Student: The target is an inhibitor I9 domain-containing protein from Nocardia: MQNDSTVFRVRFIPLIDKPSGEDESEFTSRLKSVGAMVIYGEYPDAVTIGATTQAADHIAELPFVRTVDVVIED

The starting nanobody, numbered sequentially along its chain: DVQLVESGGGSVQAGGSLRLSCAASGKTSSIYTIGWFRQAPGKEREGVAAGRTYDGTFYYADSVKGRFTVSLDNAENTVYLQMNSLKPEDTALYYCAASNSLTRWVLDPDLYDYWGQGTQVTVSS

In silico complex, binder last:
């Protein structure tokens, strides 16, 4: 099994309406479900995570997530 | 950075086929999302087909589903757009675009930071 974890930055759709506690809970649950770890940050601000590419893609599927960007470190 | 160069455009009769190529160079290992866009005169740039480099999953605009197919050649850092059953409304300047981002809105041009200069496709009736 290949382990290709790296660092991603999660950005959320800009808030037009009030933020939803349900969206924050869903984000936290998805992180646990896919085995991603928060490095720093919190919804609705950008959140930096450690994750495999597949895990990051599942996070990007959330309807309130705008982008998940690879952070280029090396 | 990343440089993208499109080729393969041209003129073709309705019902014909063309294959576009996009050669990528530079820091291509950090590209997660790649796609094809087009812009006809007087219209906004629109997504045609785009998706993930890591697993080859691609999404298509409804207007091209069943007619256009994207494929990747990672050994050559090249993405292809096979366009079949071409129609006059497919006439446009076609662009290859790439992003370091994963998103569900893969056909949204605002997500893409790297763009080629485009290749013209003209379909005559």
């Amino acid at each position: 099994m290949q382990n290709d974890s790296t660092v991603f930055r999660v950005r959320f759709i800009p808030l037009i309406d009030k933020p939803s506690g349900e969206d924050e809970s869903e984000f936290t649950s998805r992180l646990k479900s896919v085995g991603a770890m928060v490095i720093y940050g919190e919804y609705p601000d950008a959140v930096t995570i450690g994750a495999t590419t597949q895990a990051a893609d599942h996070i990007a599927e959330l309807p309130f997530v705008r982008t998940v960007d690879v952070v280029i470190e090396d | 950075d990343v440089q993208l160069v499109e080729s393969g455009g041209g003129s073709v009769q309705a019902g014909g086929s063309l294959r576009l190529s996009c050669a990528a160079s530079g820091k291509t290992s950090s590209i997660y999302t790649i796609g094809w866009f087009r812009q006809a005169p007087g219209k906004e740039r629109e997504g045609v087909a785009a998706g993930r480099t890591y697993d080859g999953t691609f999404y298509y605009a409804d207007s091209v589903k069943g007619r256009f197919t994207v494929s990747l050649d990672n050994a050559e850092n090249t993405v292809y757009l096979q366009m079949n059953s071409l129609k006059p409304e497919d006439t446009a300047l076609y662009y290859c675009a790439a992003s370091n981002s994963l998103t569900r809105w893969v056909l949204d041009p605002d997500l893409y930071d790297y763009w080629g200069q485009g290749t013209q496709v003209t379909v005559s009736s």

Tutor: All structures and binding changes here are computer predictions, not laboratory measurements.

Student: In the first trial, do Y32D, R52I and R104D leave the target bound more firmly than the starting design does?

Tutor: No, far less firmly, as modelled. Originally, Y32 in CDR1 rests against the target's F8, T53 and V70, R52 in CDR2 forms a salt bridge with its D57, and R104 in CDR3 lies against its E61 and P63. The variant cannot be placed reliably. An aspartate near E61 could be repelled, but no single mutation can be blamed. The start remains the working design.

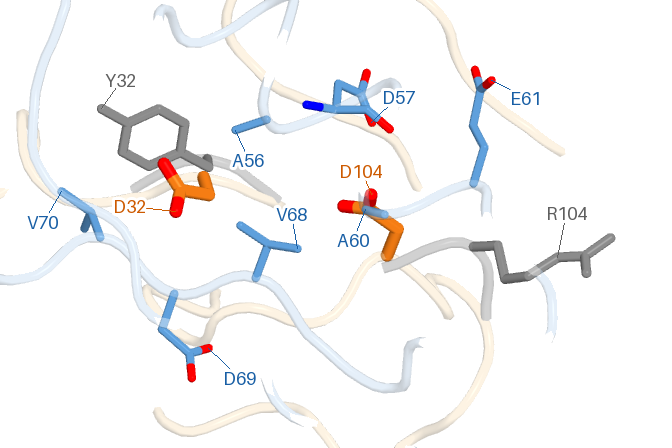
R104D and Y32D laid onto the earlier pose near target D57, E61 and V70, with old side chains gray, new ones orange and target residues blue. Here and below, any dashes link polar atoms that lie close in one sampled model; a bond that most other predictions lack is treated as absent in the text.

Student: How would you rate L102N, in CDR3?

Tutor: Very harmful to predicted binding. L102 nestles against the target's A56 and D57 and makes a backbone-to-backbone hydrogen bond with its V68. With asparagine, no dependable pose emerges. Its backbone could make the same bond, so the likely problem is a polar side chain where a nonpolar one fits.

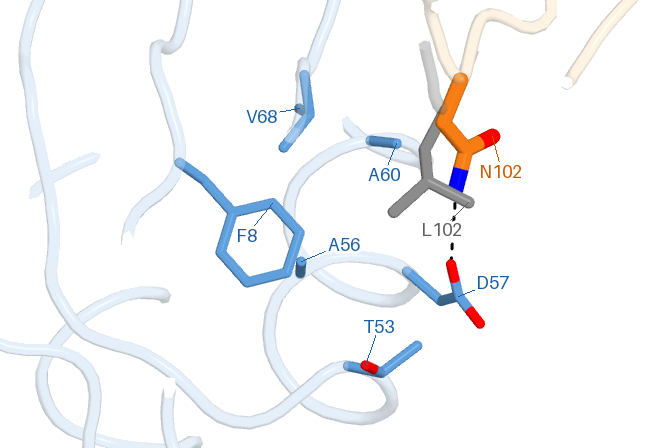
L102N beside target A56, D57 and V68.

Student: Is it true that Y32S, N100Q and L102Y would leave binding unaffected?

Tutor: No, predicted binding drops sharply, and the pose becomes uncertain. Serine cannot cover the surface that Y32 does, and tyrosine may crowd the space L102 fills. N100, in CDR3, only grazes the target's V68, D69 and V70. Their separate effects are unknown.

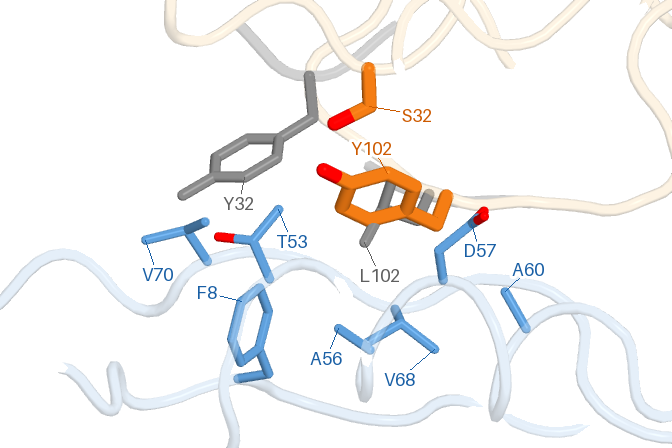
L102Y and Y32S near target F8, T53, A56 and V68.

Student: Is the effect of R52L, S101R and L111F on affinity positive, negative or null?

Tutor: Negative, by prediction, with no trustworthy pose. Leucine cannot keep R52's salt bridge. In CDR3, S101 sits against the target's T67 and hydrogen bonds to its D69, while L111 brushes its R66 and T67. Arginine would complement D69 in charge, but may be too long for that spot.

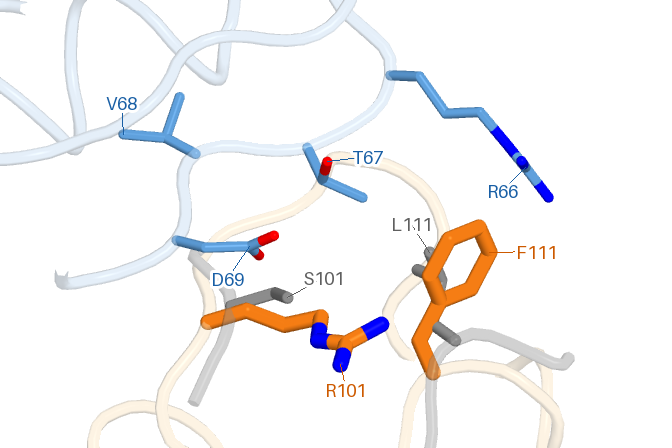
S101R and L111F beside target R66, T67 and D69.

Student: Does combining R52L and S101R with L111P sacrifice binding strength?

Tutor: Yes, a great deal of predicted strength, again without a clear pose. The same contacts are at stake, and only binder position 111 differs from the previous trial. The steeper fall suggests that proline, which restricts the backbone, suits this loop less than phenylalanine.

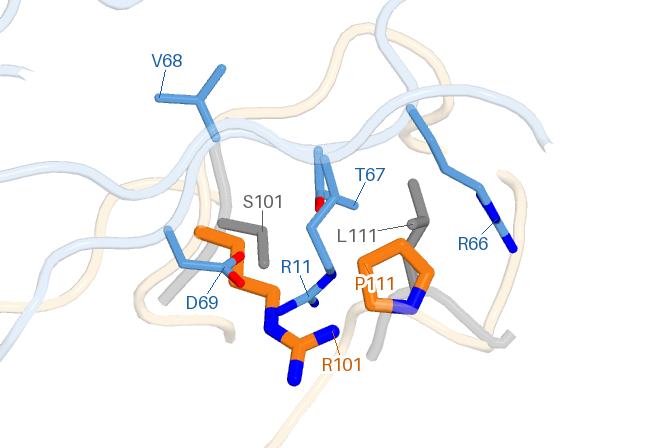
S101R and L111P near target R11, R66, T67 and D69.

Student: I'm curious whether S101D alone gives a firmer hold than the working design.

Tutor: No, the computed hold is much weaker, and the binder finds no settled position. Serine's hydroxyl can donate a hydrogen bond to the target's D69. Aspartate normally cannot, and probably sets two negative charges against each other.

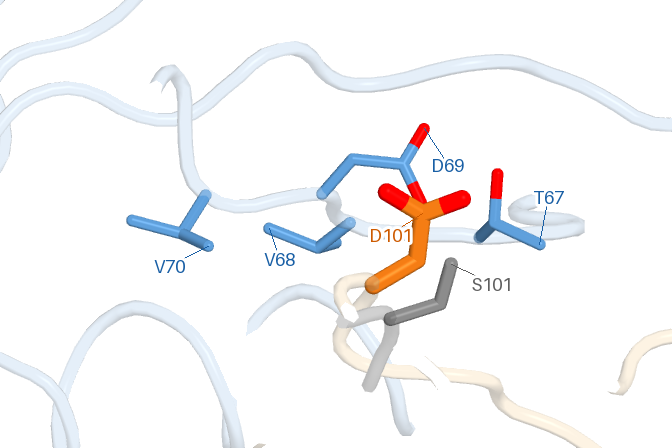
S101D laid onto the earlier pose beside target T67 and D69.

Student: What is your rating of Y54N, in CDR2?

Tutor: Harmful, most likely, in the predictions. The binder's Y54 lies along the target's helix at T53, Q54 and D57, and hydrogen bonds to D57. The variant's placement is unreliable. Asparagine can still form hydrogen bonds, but presumably lacks the ring's reach and broad surface.

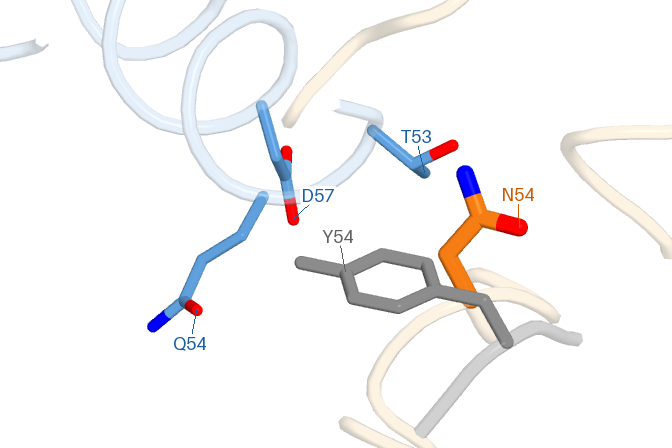
Y54N laid onto the earlier pose beside target T53, Q54 and D57.

Student: Would S101P with L102R leave binding as it is?

Tutor: No, modelled binding falls steeply, leaving no credible pose. Proline removes the hydroxyl that bonds to the target's D69 and may distort the backbone next to the bond with its V68. Arginine puts a charge where leucine meets the target's A56. Either could be responsible.

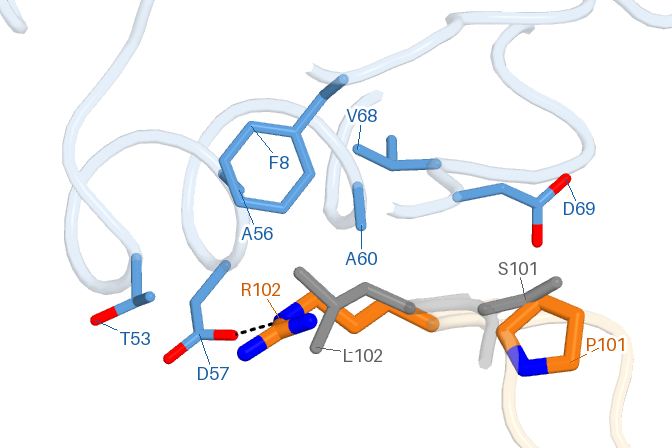
L102R and S101P near target A56, D57, V68 and D69.

Student: Which way do L102Y, T103R and W105D move affinity?

Tutor: Strongly downward, as computed, with the pose unresolved. Besides L102, this replaces two more CDR3 contacts: T103 hydrogen bonds to the backbone of the target's R66 and leans on its T67, and W105 covers its I13, P63 and V65. Aspartate seems a poor match for that nonpolar patch, though the trial doesn't isolate it.

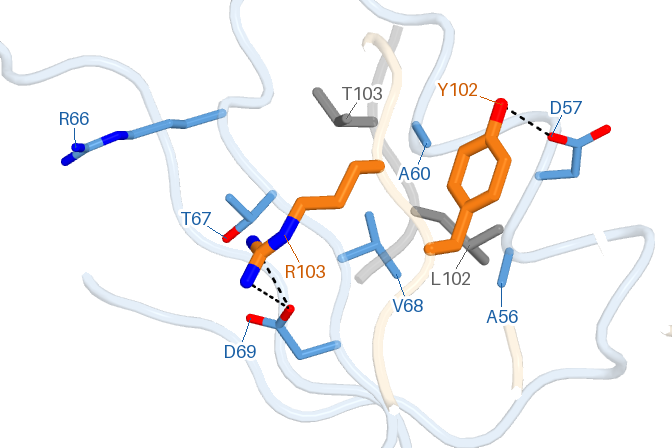
L102Y and T103R near target A56, D57, R66 and T67.

Student: Does R52P cost binding strength?

Tutor: Yes, predicted strength is lost, and the pose is doubtful. Proline offers the target's D57 neither a salt bridge nor a hydrogen bond, and it may also bend CDR2. The starting sequence is still the working design.

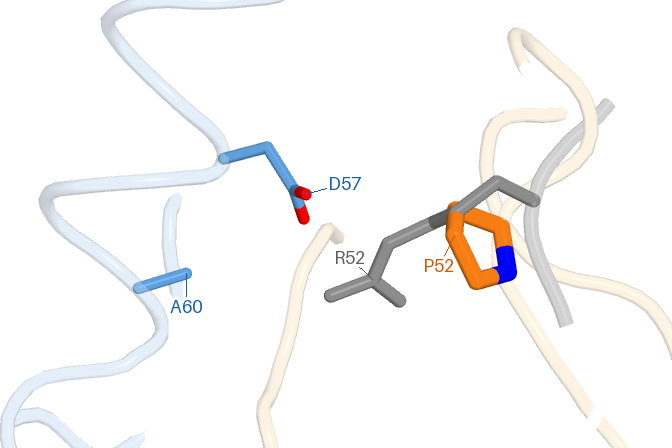
R52P beside target D57 and A60.

Student: Does L111I leave the target held more firmly?

Tutor: Yes, more firmly in the prediction, so it enters the working design. Both leucine and isoleucine only skim the target's R66 and T67, so the contacts don't explain the gain. Isoleucine branches closer to the backbone, which might help shape CDR3.

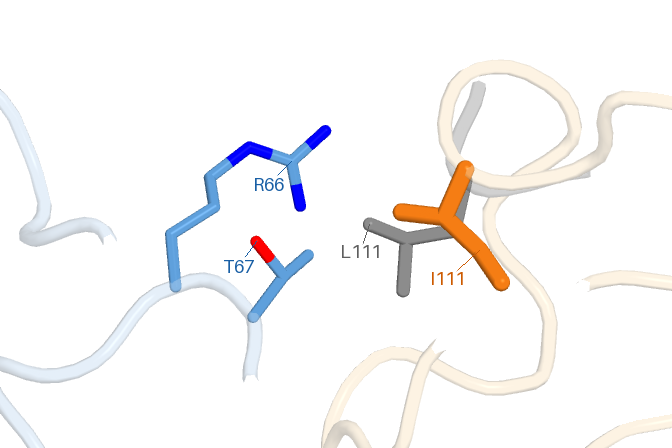
L111I beside target R66 and T67.

Student: How do R52N, D55S and R104I rate together?

Tutor: Beneficial, according to the prediction, and all three are carried forward. N52 replaces the salt bridge to the target's D57 with a hydrogen bond. D55S, in CDR2, removes a negative charge close to that same aspartate, plausibly easing repulsion. I104 rests on the target's E61, whereas R104 in the working design rests on its P63. Elsewhere, the binder's W105 gains a hydrogen bond to the target's V65 backbone, and the binder's S30 loses contact with the target's I72. The credit belongs to the set.

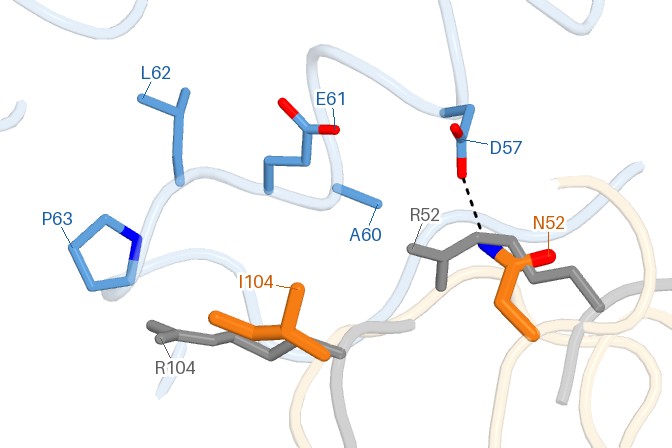
R104I and R52N near target D57, E61 and P63.

Student: Is it true that N100S makes no difference to binding?

Tutor: No, predicted binding rises, and S100 joins the working design. Old and new side chains alike make only glancing contact with the target's V68 and D69, so no new interaction accounts for it. Perhaps a smaller residue lets the adjoining loop settle better.

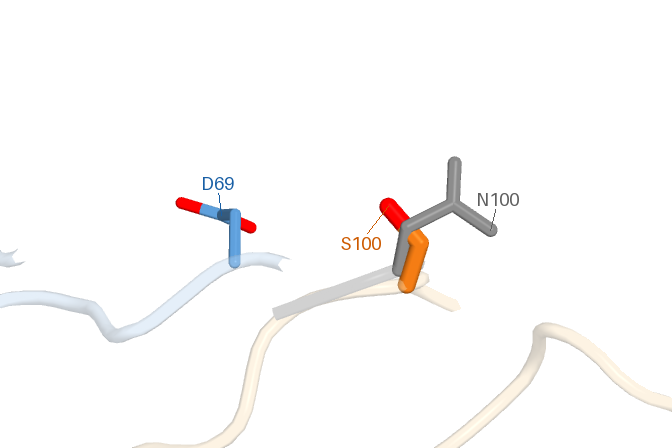
N100S beside target D69.

Student: Is the effect of Y54W with L102Y positive, negative or null?

Tutor: Strongly negative for predicted affinity, with no convincing pose. Both enlarge side chains that already meet the target's helix, Y54 at T53, Q54 and D57, and L102 at A56 and D57. Crowding is plausible, but L102Y always comes with other mutations, so its share is uncertain.

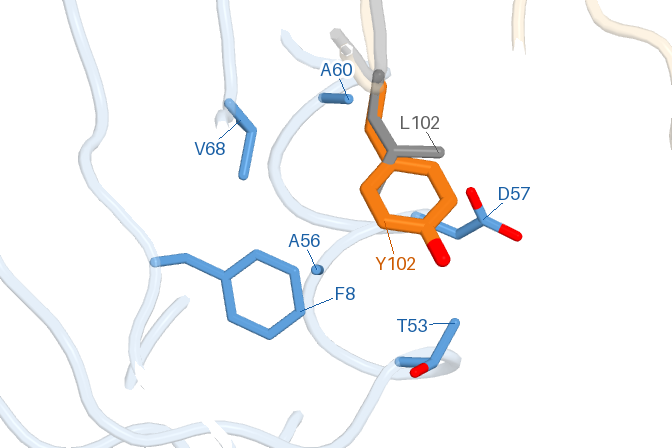
L102Y among target F8, T53, A56, D57 and V68.

Student: Does going back with I111L give up any strength?

Tutor: Yes, a large amount in the model, and the pose is no longer reliable. I111 hardly meets the target's R66, and the starting design has a pose with leucine here, so contacts don't explain the size of the fall. Still, both directions of this swap favor isoleucine, which stays.

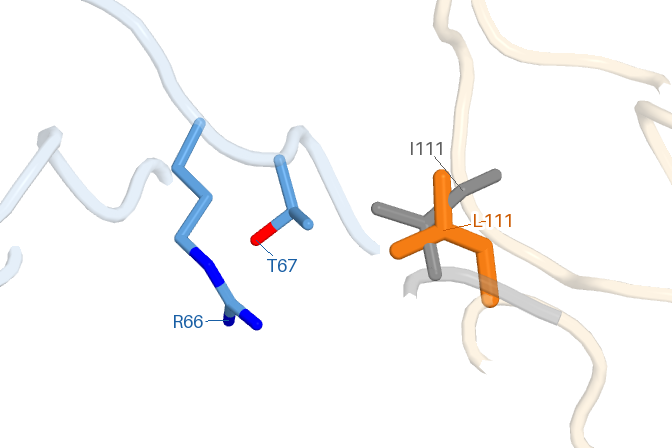
I111L beside target R66 and T67.

Student: I'd like to know whether L102R with W105I tightens the hold.

Tutor: No, the predicted hold is far weaker. R102 keeps the backbone bond to the target's V68, touches its A56 and even adds a salt bridge to its D57. But W105 reaches the target's I13, P63 and R66 and bonds to the backbone of P63 and V65, while I105 retains only R66. The binder's Y32 and Y54 also lose the target's T53, and N52 loses its bond to D57. Apparently a new salt bridge cannot offset those losses.

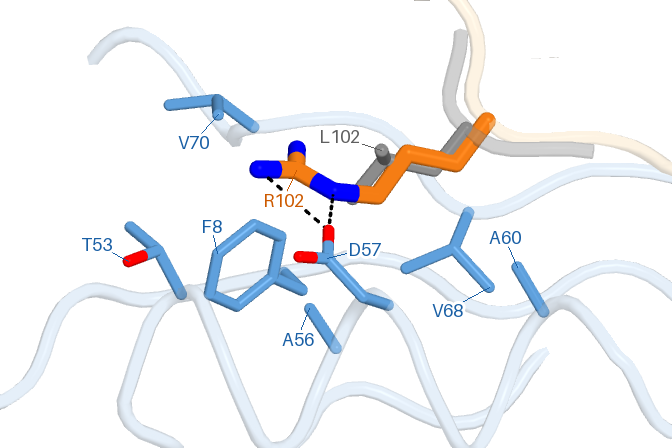
L102R among target T53, A56, D57 and V68.

Student: How would you rate L102W by itself?

Tutor: Very harmful, the prediction says, and the binder has no definite placement. Tryptophan is hydrophobic, but is probably too bulky to fit beside the target's A56 and D57 while the backbone bonds to its V68. Together with L102N, this suggests that both size and polarity matter here.

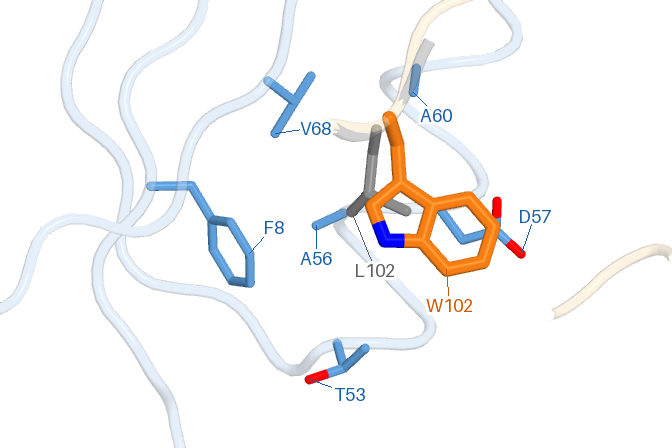
L102W among target F8, A56, D57 and V68.

Student: Would D110G, in CDR3, leave binding unaffected?

Tutor: Yes, essentially unaffected as computed. Aspartate and glycine both sit at the fringe of the target's R66, so the charge seems to contribute little in this design. The working design keeps D110.

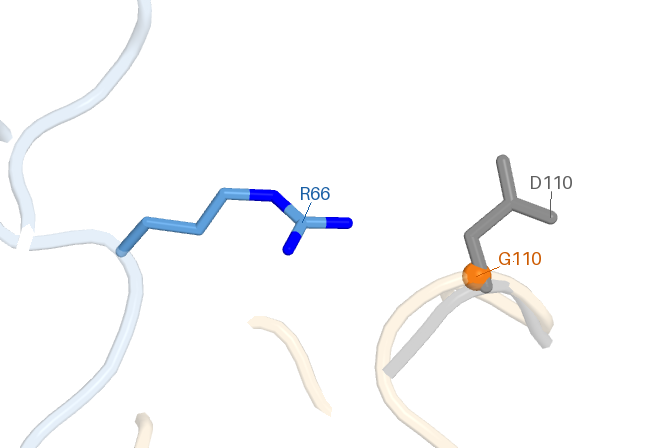
D110G beside target R66.

Student: What effect do D108Y and Y112M, both in CDR3, have on affinity?

Tutor: A positive one, by prediction, and both are kept. D108 just reaches the target's R66, whereas Y108 has no persistent target contact, and neither does position 112 before or after. Yet the binder's D110 now forms a salt bridge with R66, and I111 settles against it. The pair may act indirectly, by repositioning the loop.

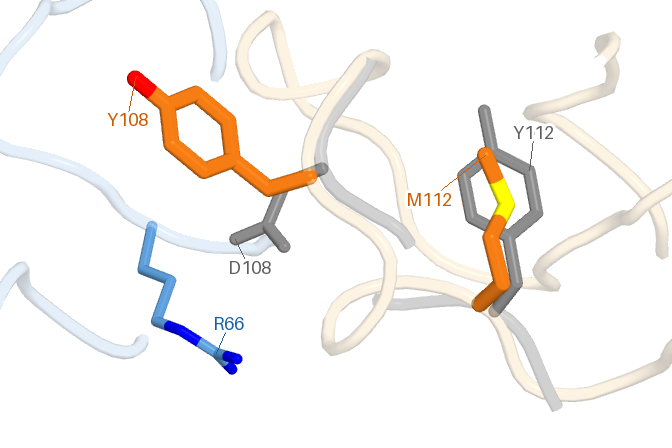
D108Y and Y112M with target R66.

Student: Which design is best overall?

Tutor: This last one, carrying R52N, D55S, N100S, R104I, D108Y, L111I and Y112M. Its modelled interface is confident, and its predicted binding is far better than at the start.

Its sequence is: DVQLVESGGGSVQAGGSLRLSCAASGKTSSIYTIGWFRQAPGKEREGVAAGNTYSGTFYYADSVKGRFTVSLDNAENTVYLQMNSLKPEDTALYYCAASSSLTIWVLYPDIMDYWGQGTQVTVSS

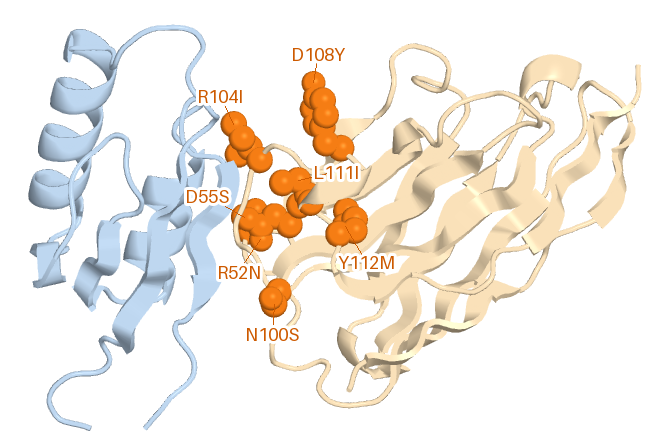
The whole final complex, with the target pale blue, the binder pale orange and side chains that differ from the start as orange spheres.

Student: So what does this target want from a binder?

Tutor: The predictions favor a CDR3 that runs along the target's strand from R66 to D69. On the binder, that means a small hydrogen bond donor at 101 for D69, leucine at 102 against A56 with its backbone bonded to V68, threonine at 103 for the R66 backbone, and tryptophan at 105 over I13 and P63.

Against the target's helix, they favor tyrosines at 32 and 54 and a hydrogen bond donor at 52 for D57. Neutral S55 and I104 accompany N52, though their individual value is untested. At the margins, serine at 100 and isoleucine at 111 each help, and Y108 with M112 appears to bring D110 onto the target's R66.

They disfavor an acid facing the target's D69, polar or bulky replacements for L102, asparagine in place of Y54, and proline at 52 or 111. Every variant replacing Y32, T103 or W105 also fares badly, though always alongside other mutations. The predicted gains all come from changing the surroundings while leaving S101, L102, T103 and W105 intact.